Nanobody edits against a Sphingomonadales cytochrome c

The binder, a nanobody, covered a patch of cytochrome c from Sphingomonadales made up of an alanine-rich helical face, the strand that follows it and a nearby polar loop.

Target sequence: MKKMLILAALVGLTASPAQAEHWDVIGTKLKDTCPIGKYMAIVKDFNQWGRSYGYTATILTPIQDQDQTMFWWIGKTENAAKFGAAWDAWRDGLSDPNSTPAKLQARFADCATNHSRSGYDAW

Starting binder: DVQLVESGGGLVQAGGSLGLSCAASGTIGKIYIVGWYRQAPGKQREMVATSSIAGVILYADSAKGRFTISRDNAKNTVYLQMNSLKPEDTAVYYCNYELEIRAGVTEDYWGQGTQVTVSS

In silico complex, binder last:
Amino acid sequence: MKKMLILAALVGLTASPAQAEHWDVIGTKLKDTCPIGKYMAIVKDFNQWGRSYGYTATILTPIQDQDQTMFWWIGKTENAAKFGAAWDAWRDGLSDPNSTPAKLQARFADCATNHSRSGYDAW
Amino acid sequence: DVQLVESGGGLVQAGGSLGLSCAASGTIGKIYIVGWYRQAPGKQREMVATSSIAGVILYADSAKGRFTISRDNAKNTVYLQMNSLKPEDTAVYYCNYELEIRAGVTEDYWGQGTQVTVSS
């Protein structure tokens, strides 16, 4: 005769719930002095820096949009804590004009303006 | 609101010097970058010199060694000292303030421009 076996859910369910990928979304317009190719070169250099913090930017240019002059910076990190670390490293770098963040910030600011910024959980 | 008042333009002979200033007034938030741009007749506007919030200074190649950007943050004023002027420096010079109005969002303000004319 079969014995009653109570198969308890394994303690392996103690793994933390999956955290949402964080999306840092910035609405951006180029200054009339900055062609898109110059902007993309700055983005490339930024992504080299951001790699150390798990932050990667992708640029969305409009194909179908009401405003063909707005493009979108989509910055992604594994979770909100990783975004926070990248944010702190960037802002801390701005205290030193010789830092990579300070040099990148100057190049971005010469080139584009940020019209909106929002954070999202992506599932 | 932010208002920009430029001054210091004019007519000067080649080899001469001019100092430009641009005073910002109104609700001045956090400066993201300030700078000078110029537009010669028939040409696109170009950067001359910028000074970022972190103190990074950029110059156009045509300005290096001859022009100096400086700031007086207490007066919200940016300056451009132009030395060894050449006829090709003839242009309308614009000051630009980019201000952070909230975290990660900026607004761009431009002066009306001041004419610099360098005669040979």

All structures and outcomes here were computed, not measured, and real binding may differ. Numbering is sequential along each chain and follows no antibody scheme.

At the start, the binder's CDR1 and CDR2 loops covered the target helix around A102, A106 and A109, while CDR3 ran along target residues T113 to S116 and reached K31. The binder's framework met target T33 and D110. Each trial was made on the best design so far, called the template.

1. Y32R/A103W edited CDR1 and CDR3. Binder Y32 had lain against target Q105 and A109, with a backbone hydrogen bond to Q105, and binder A103 had grazed target W87 and R117. Relative to the template, predicted affinity was neither clearly raised nor lowered. R32 kept the hydrogen bond, and W103 settled against target F83, W87 and R117. The added aromatic contact brought the pair no net benefit, and the starting design remained the template.

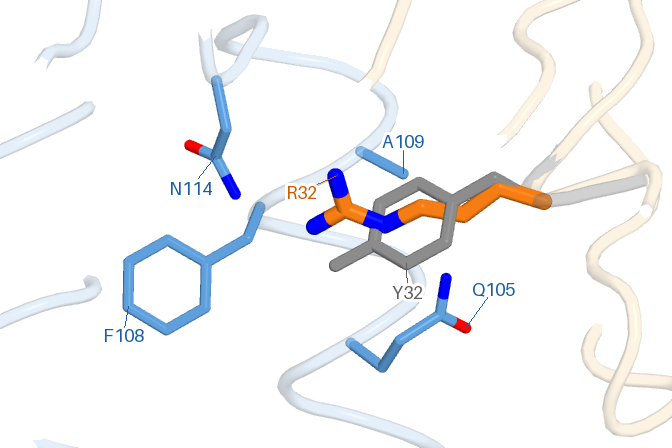
Y32R near target Q105 and A109, with the old side chain gray, the new one orange and target residues blue. Dashes in these pictures mark polar contacts in a single prediction; the discussion ignores those that don't recur across predictions.

2. Y32L/I33L changed two CDR1 neighbours: Y32, which had touched target Q105 and A109, and I33, which had rested on target A106 and A109. Predicted binding after the edits was improved. L32 only brushed Q105, while L33 met A109 and D110. Binder E98 gained contact with A109, and binder D108 traded its salt bridge to target K31 for simple packing. The leucines may have seated the helix better, though neither could be credited alone. This design became the template.

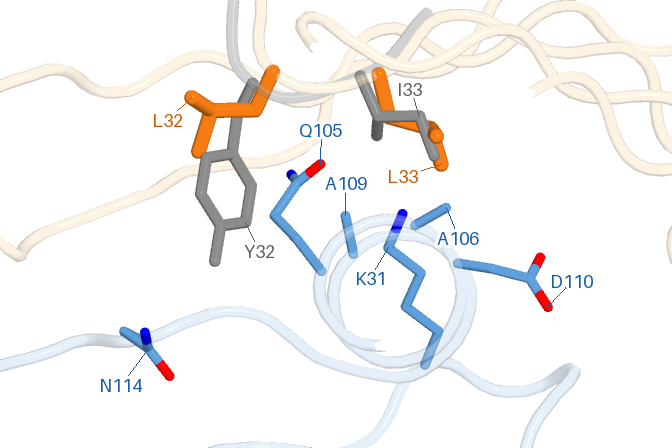
Y32L and I33L beside target Q105, A106, A109 and D110.

3. L33Y/E98Y replaced the leucine on target A109 and D110 and the CDR3 glutamate that had paired with target K31 and touched A109. The model suggested that the edits hindered recognition. Y33 hydrogen-bonded to D110 and Y98 to the backbone of target A112, but binder S52 and L58 left target A106, and binder R45 lost a salt bridge to target D32. The two rings probably made their bonds at the cost of the surrounding fit. Neither was kept.

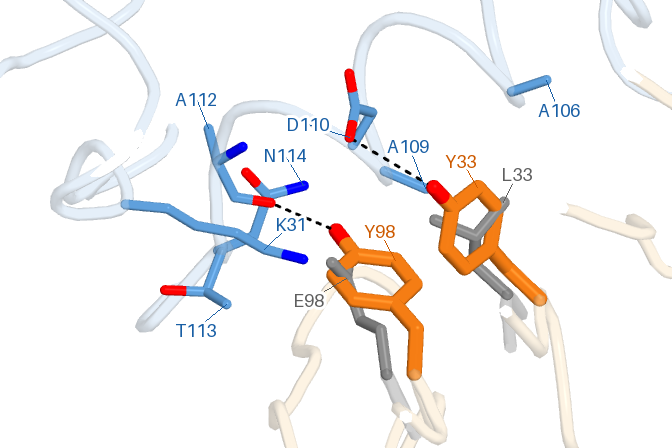
L33Y and E98Y with target K31, A109, D110 and A112.

4. In S52R/G104A, CDR2 residue S52 had sat against target A106, and CDR3 residue G104 had skimmed target N114, S116 and R117. Relative to the template, predicted affinity was sharply lowered. The binder could not be placed reliably, so its new contacts were unknown. Arginine may have been too long for the space over A106, or CDR3 may have needed glycine's flexibility. The template stood.

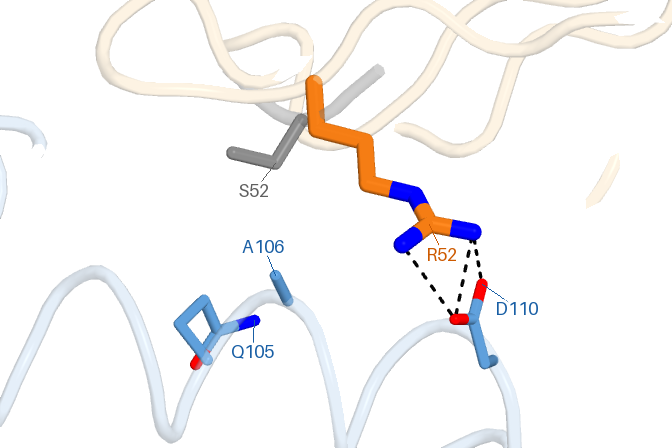
S52R beside target Q105, A106 and D110.

5. L32F/V56P altered a leucine that had scarcely reached target Q105 and a CDR2 valine nestled among target P97, A102 and A106. Modelled binding afterwards was greatly reduced. F32 reached target A109, but P56 touched only target K103. Around target D110, binder L33 and Y37 lost their contacts while T50 and L58 gained some. Proline may have reshaped CDR2 and shifted the binder, although its effect was not isolated. Both edits were dropped.

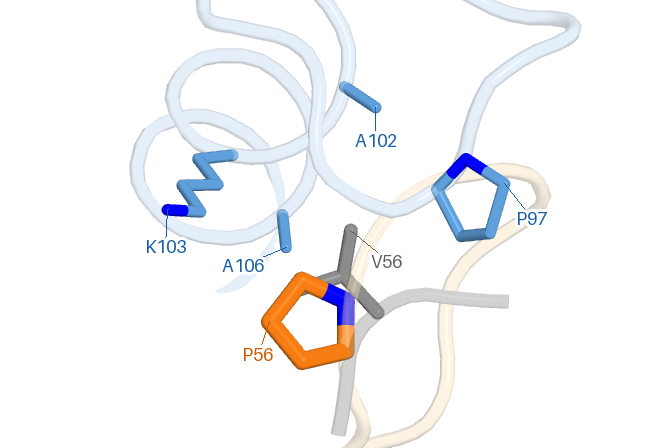
V56P among target P97, A102, K103 and A106.

6. L33I/V56F exchanged the leucine on target A109 and D110 and the valine on target P97, A102 and A106. The model suggested that this severely hindered recognition. No dependable arrangement of the complex emerged. Since isoleucine had fitted at position 33 in the starting design, the likelier cause was a phenyl ring too large for the valine's site. The template was retained.

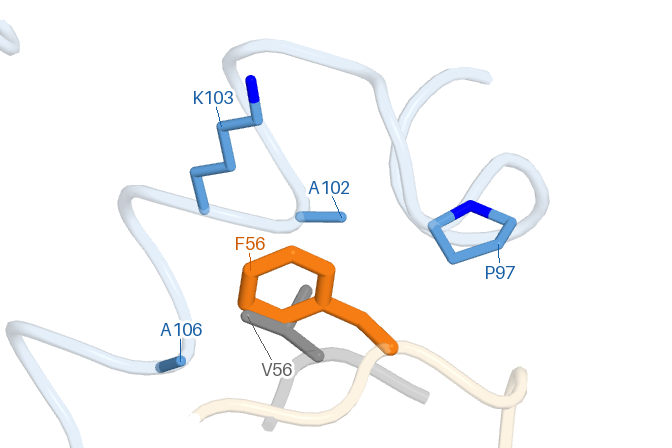
V56F with target P97, A102, K103 and A106.

7. A54E/V56L fell within CDR2, where A54 had contacted target L94 and A102, and V56 had covered target P97, A102 and A106. Against the template, expected affinity was much lower. The binding geometry was uncertain. Glutamate may have brought an unpaired charge onto a nonpolar patch, and leucine may have fitted less neatly than the shorter valine. Neither edit went forward.

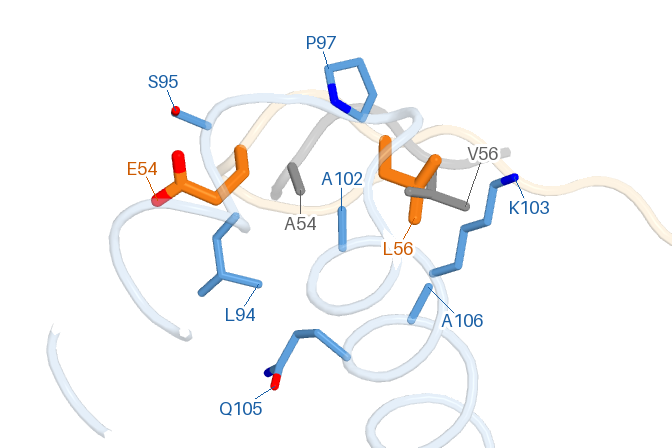
A54E and V56L near target L94, P97, A102 and A106.

8. I53L/D108M changed a CDR2 residue in faint contact with target Q105 and a CDR3 aspartate lying against target K31 and T113. Computed binding after the edits was reduced. L53 grazed target L94 and Q105, and M108 kept both of the aspartate's neighbours. However, binder L33 and Y37 lost their contacts with target D110, and binder R45 its salt bridge to target D32. Removing a negative charge beside K31 may have unsettled this polar region. The template stayed.

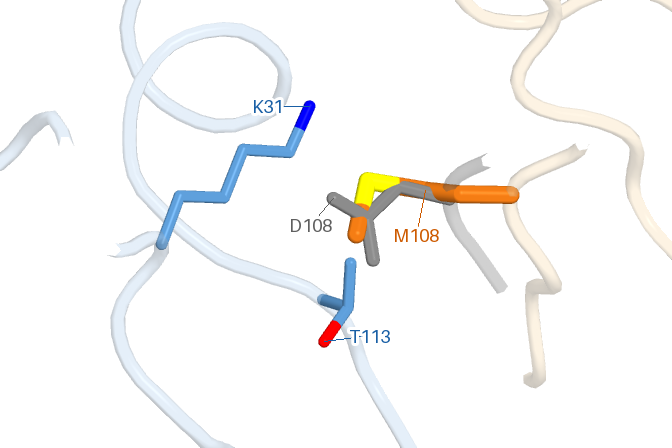
D108M next to target K31 and T113.

9. L58F/V105M enlarged two binder side chains, L58 on target A106 and V105 on target H115 and S116. The model suggested that recognition was strongly hindered. It gave no trustworthy placement, so contacts could not explain the result. Crowding at either the helix or the strand was possible, and the pair was discarded.

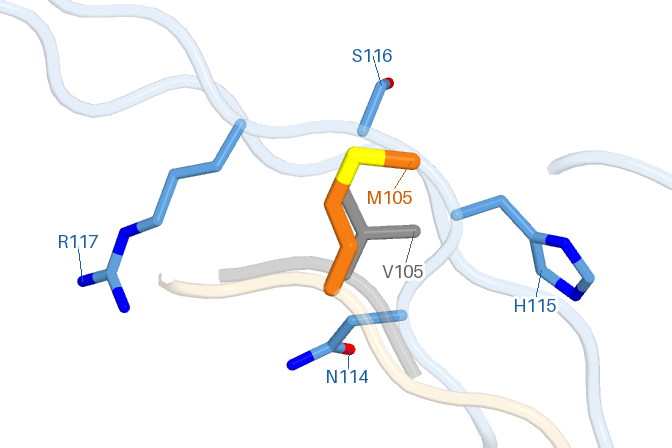
V105M along target N114, H115, S116 and R117.

10. In E98Y/T106V, binder E98 had paired with target K31 and touched A109. Binder T106 had made two hydrogen bonds to the backbone of target N114, one from its own backbone. Predicted affinity fell far below the template's. Y98 contacted target A109 and T113 and bonded to the N114 backbone, but V106 only skimmed N114 and H115, and binder V105 left H115 and S116. Valine has threonine's shape without its hydroxyl, so losing that group, perhaps with crowding from the tyrosine, plausibly loosened CDR3 from the strand. Neither edit was kept.

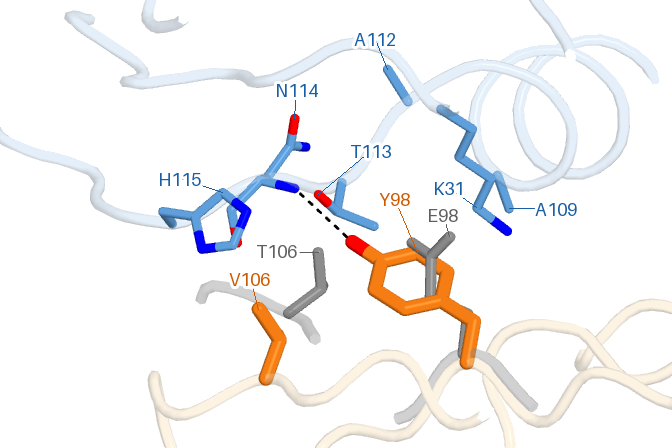
E98Y and T106V with target K31, A109, T113 and N114.

11. E98W/T106Y put aromatic rings in place of the same glutamate, on target K31 and A109, and the same threonine, bonded to target N114. Predicted binding afterwards was heavily reduced. The complex was too uncertain for new contacts to be read. Both rings may have been hard to accommodate, and tyrosine's hydroxyl lies too far out to substitute readily for threonine's. The template was unchanged.

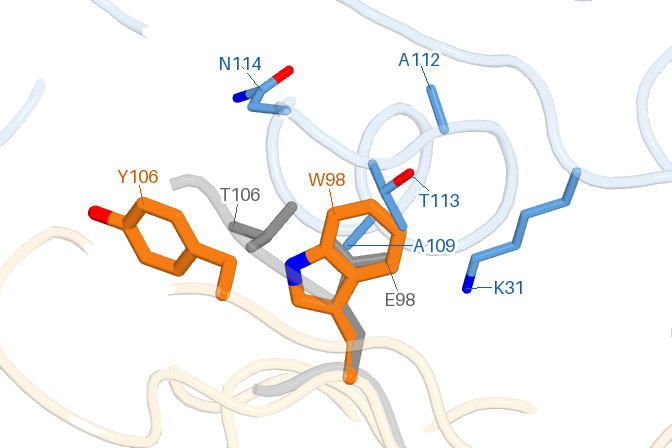
E98W and T106Y, overlaid on the template's pose, near target K31, A109 and N114.

12. I53V/V105I shortened a binder side chain that had brushed target Q105 and lengthened one resting on target H115 and S116. The model suggested that the edits did not appreciably affect recognition. Both new residues kept the old contacts, probably because these swaps preserved nonpolar character and branching close to the backbone. With no clear gain, the template was retained.

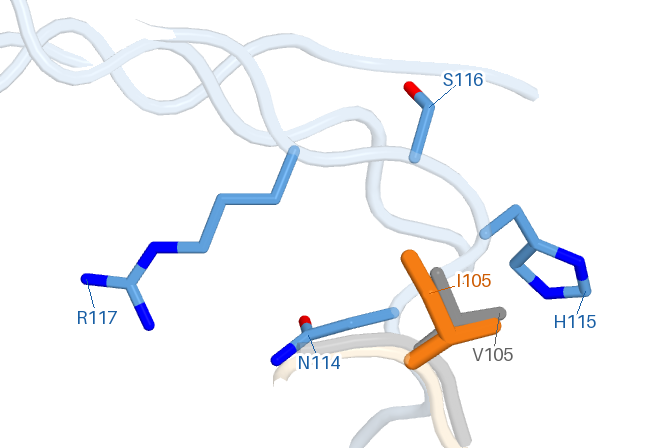
V105I beside target H115 and S116.

13. I53L/T106I involved the binder's light contact with target Q105 and its threonine bonded to the target N114 backbone. Relative to the template, computed affinity was greatly lowered. No reliable pose was found. L53 had still allowed a defined complex in trial 8, which pointed tentatively to I106, another replacement lacking threonine's hydroxyl. Both edits were set aside.

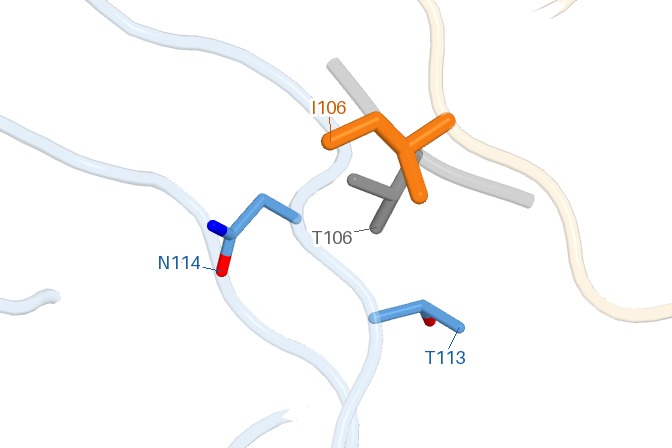
T106I, overlaid on the template's pose, beside target T113 and N114.

14. E98L/E107K replaced two CDR3 glutamates. E98 had formed a salt bridge with target K31 and touched A109, while E107 had hardly reached target T113. Predicted binding after the edits was improved. L98 lay against A109 without the salt bridge, and K107 made no consistent target contact. Leucine may have suited the alanine's methyl group while avoiding the cost of partly burying a charge, although the charge reversal at 107 could also have contributed. This design became the template.

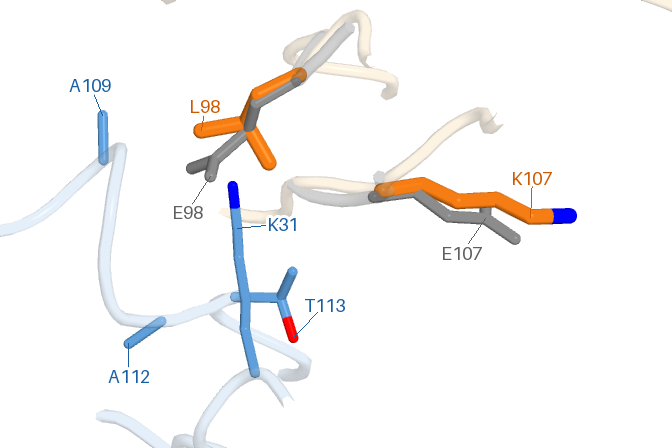
E98L and E107K with target K31, A109, A112 and T113.

15. L33M/L98R changed the two binder leucines on target A109, of which L33 had also touched D110. The model suggested that recognition was severely hindered. The binder's position could not be established. Arginine may have placed a long, positive side chain too near target K31, and flexible methionine may have fitted the helix less well. Neither edit was adopted.

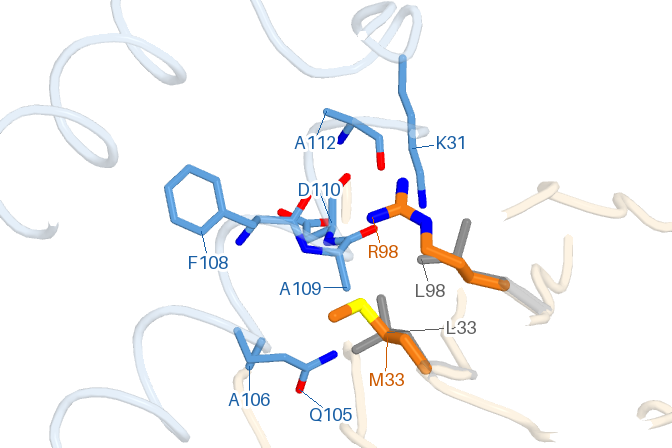
L33M and L98R, overlaid on the template's pose, near target K31, A109 and D110.

The best design came from trial 14. It carried Y32L/I33L/E98L/E107K and was predicted to bind far better than the starting binder, with a confidently modelled interface.

Final binder: DVQLVESGGGLVQAGGSLGLSCAASGTIGKILLVGWYRQAPGKQREMVATSSIAGVILYADSAKGRFTISRDNAKNTVYLQMNSLKPEDTAVYYCNYLLEIRAGVTKDYWGQGTQVTVSS

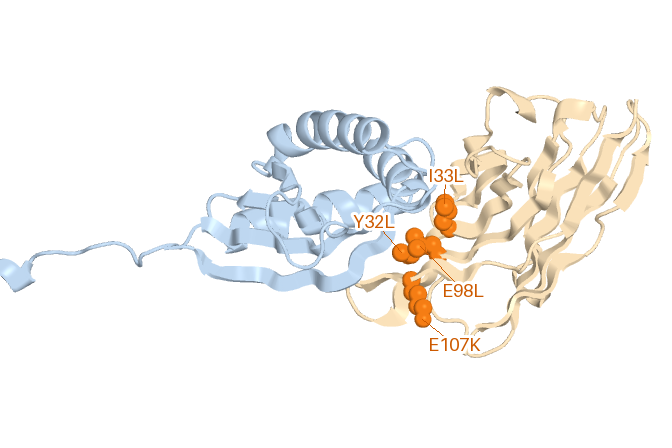
The whole final complex, with the target pale blue, the binder pale orange and side chains that differ from the start as orange spheres.

Over the target's helical face, the predictions favored small or aliphatic side chains. Binder L33 and L98 covered target A109, binder S52, V56 and L58 surrounded target A106, and binder A54 met target L94 and A102. Binder L32 made a backbone hydrogen bond to target Q105 in the final complex.

Around that patch, they favored retaining the polar contacts: binder Y37 with target D110, R45 with target D32, and N96 and D108 with target K31. Salt bridges to K31 appeared dispensable. Along the target strand, they favored threonine at binder position 106, bonded to the N114 backbone, and accepted valine or isoleucine at 105.

Because edits came in pairs, individual penalties remained inferences. With that caution, the predictions argued against aromatic rings at binder positions 33, 56, 58 and 98, arginine at 52 or 98, glutamate at 54, and giving up V56 or T106.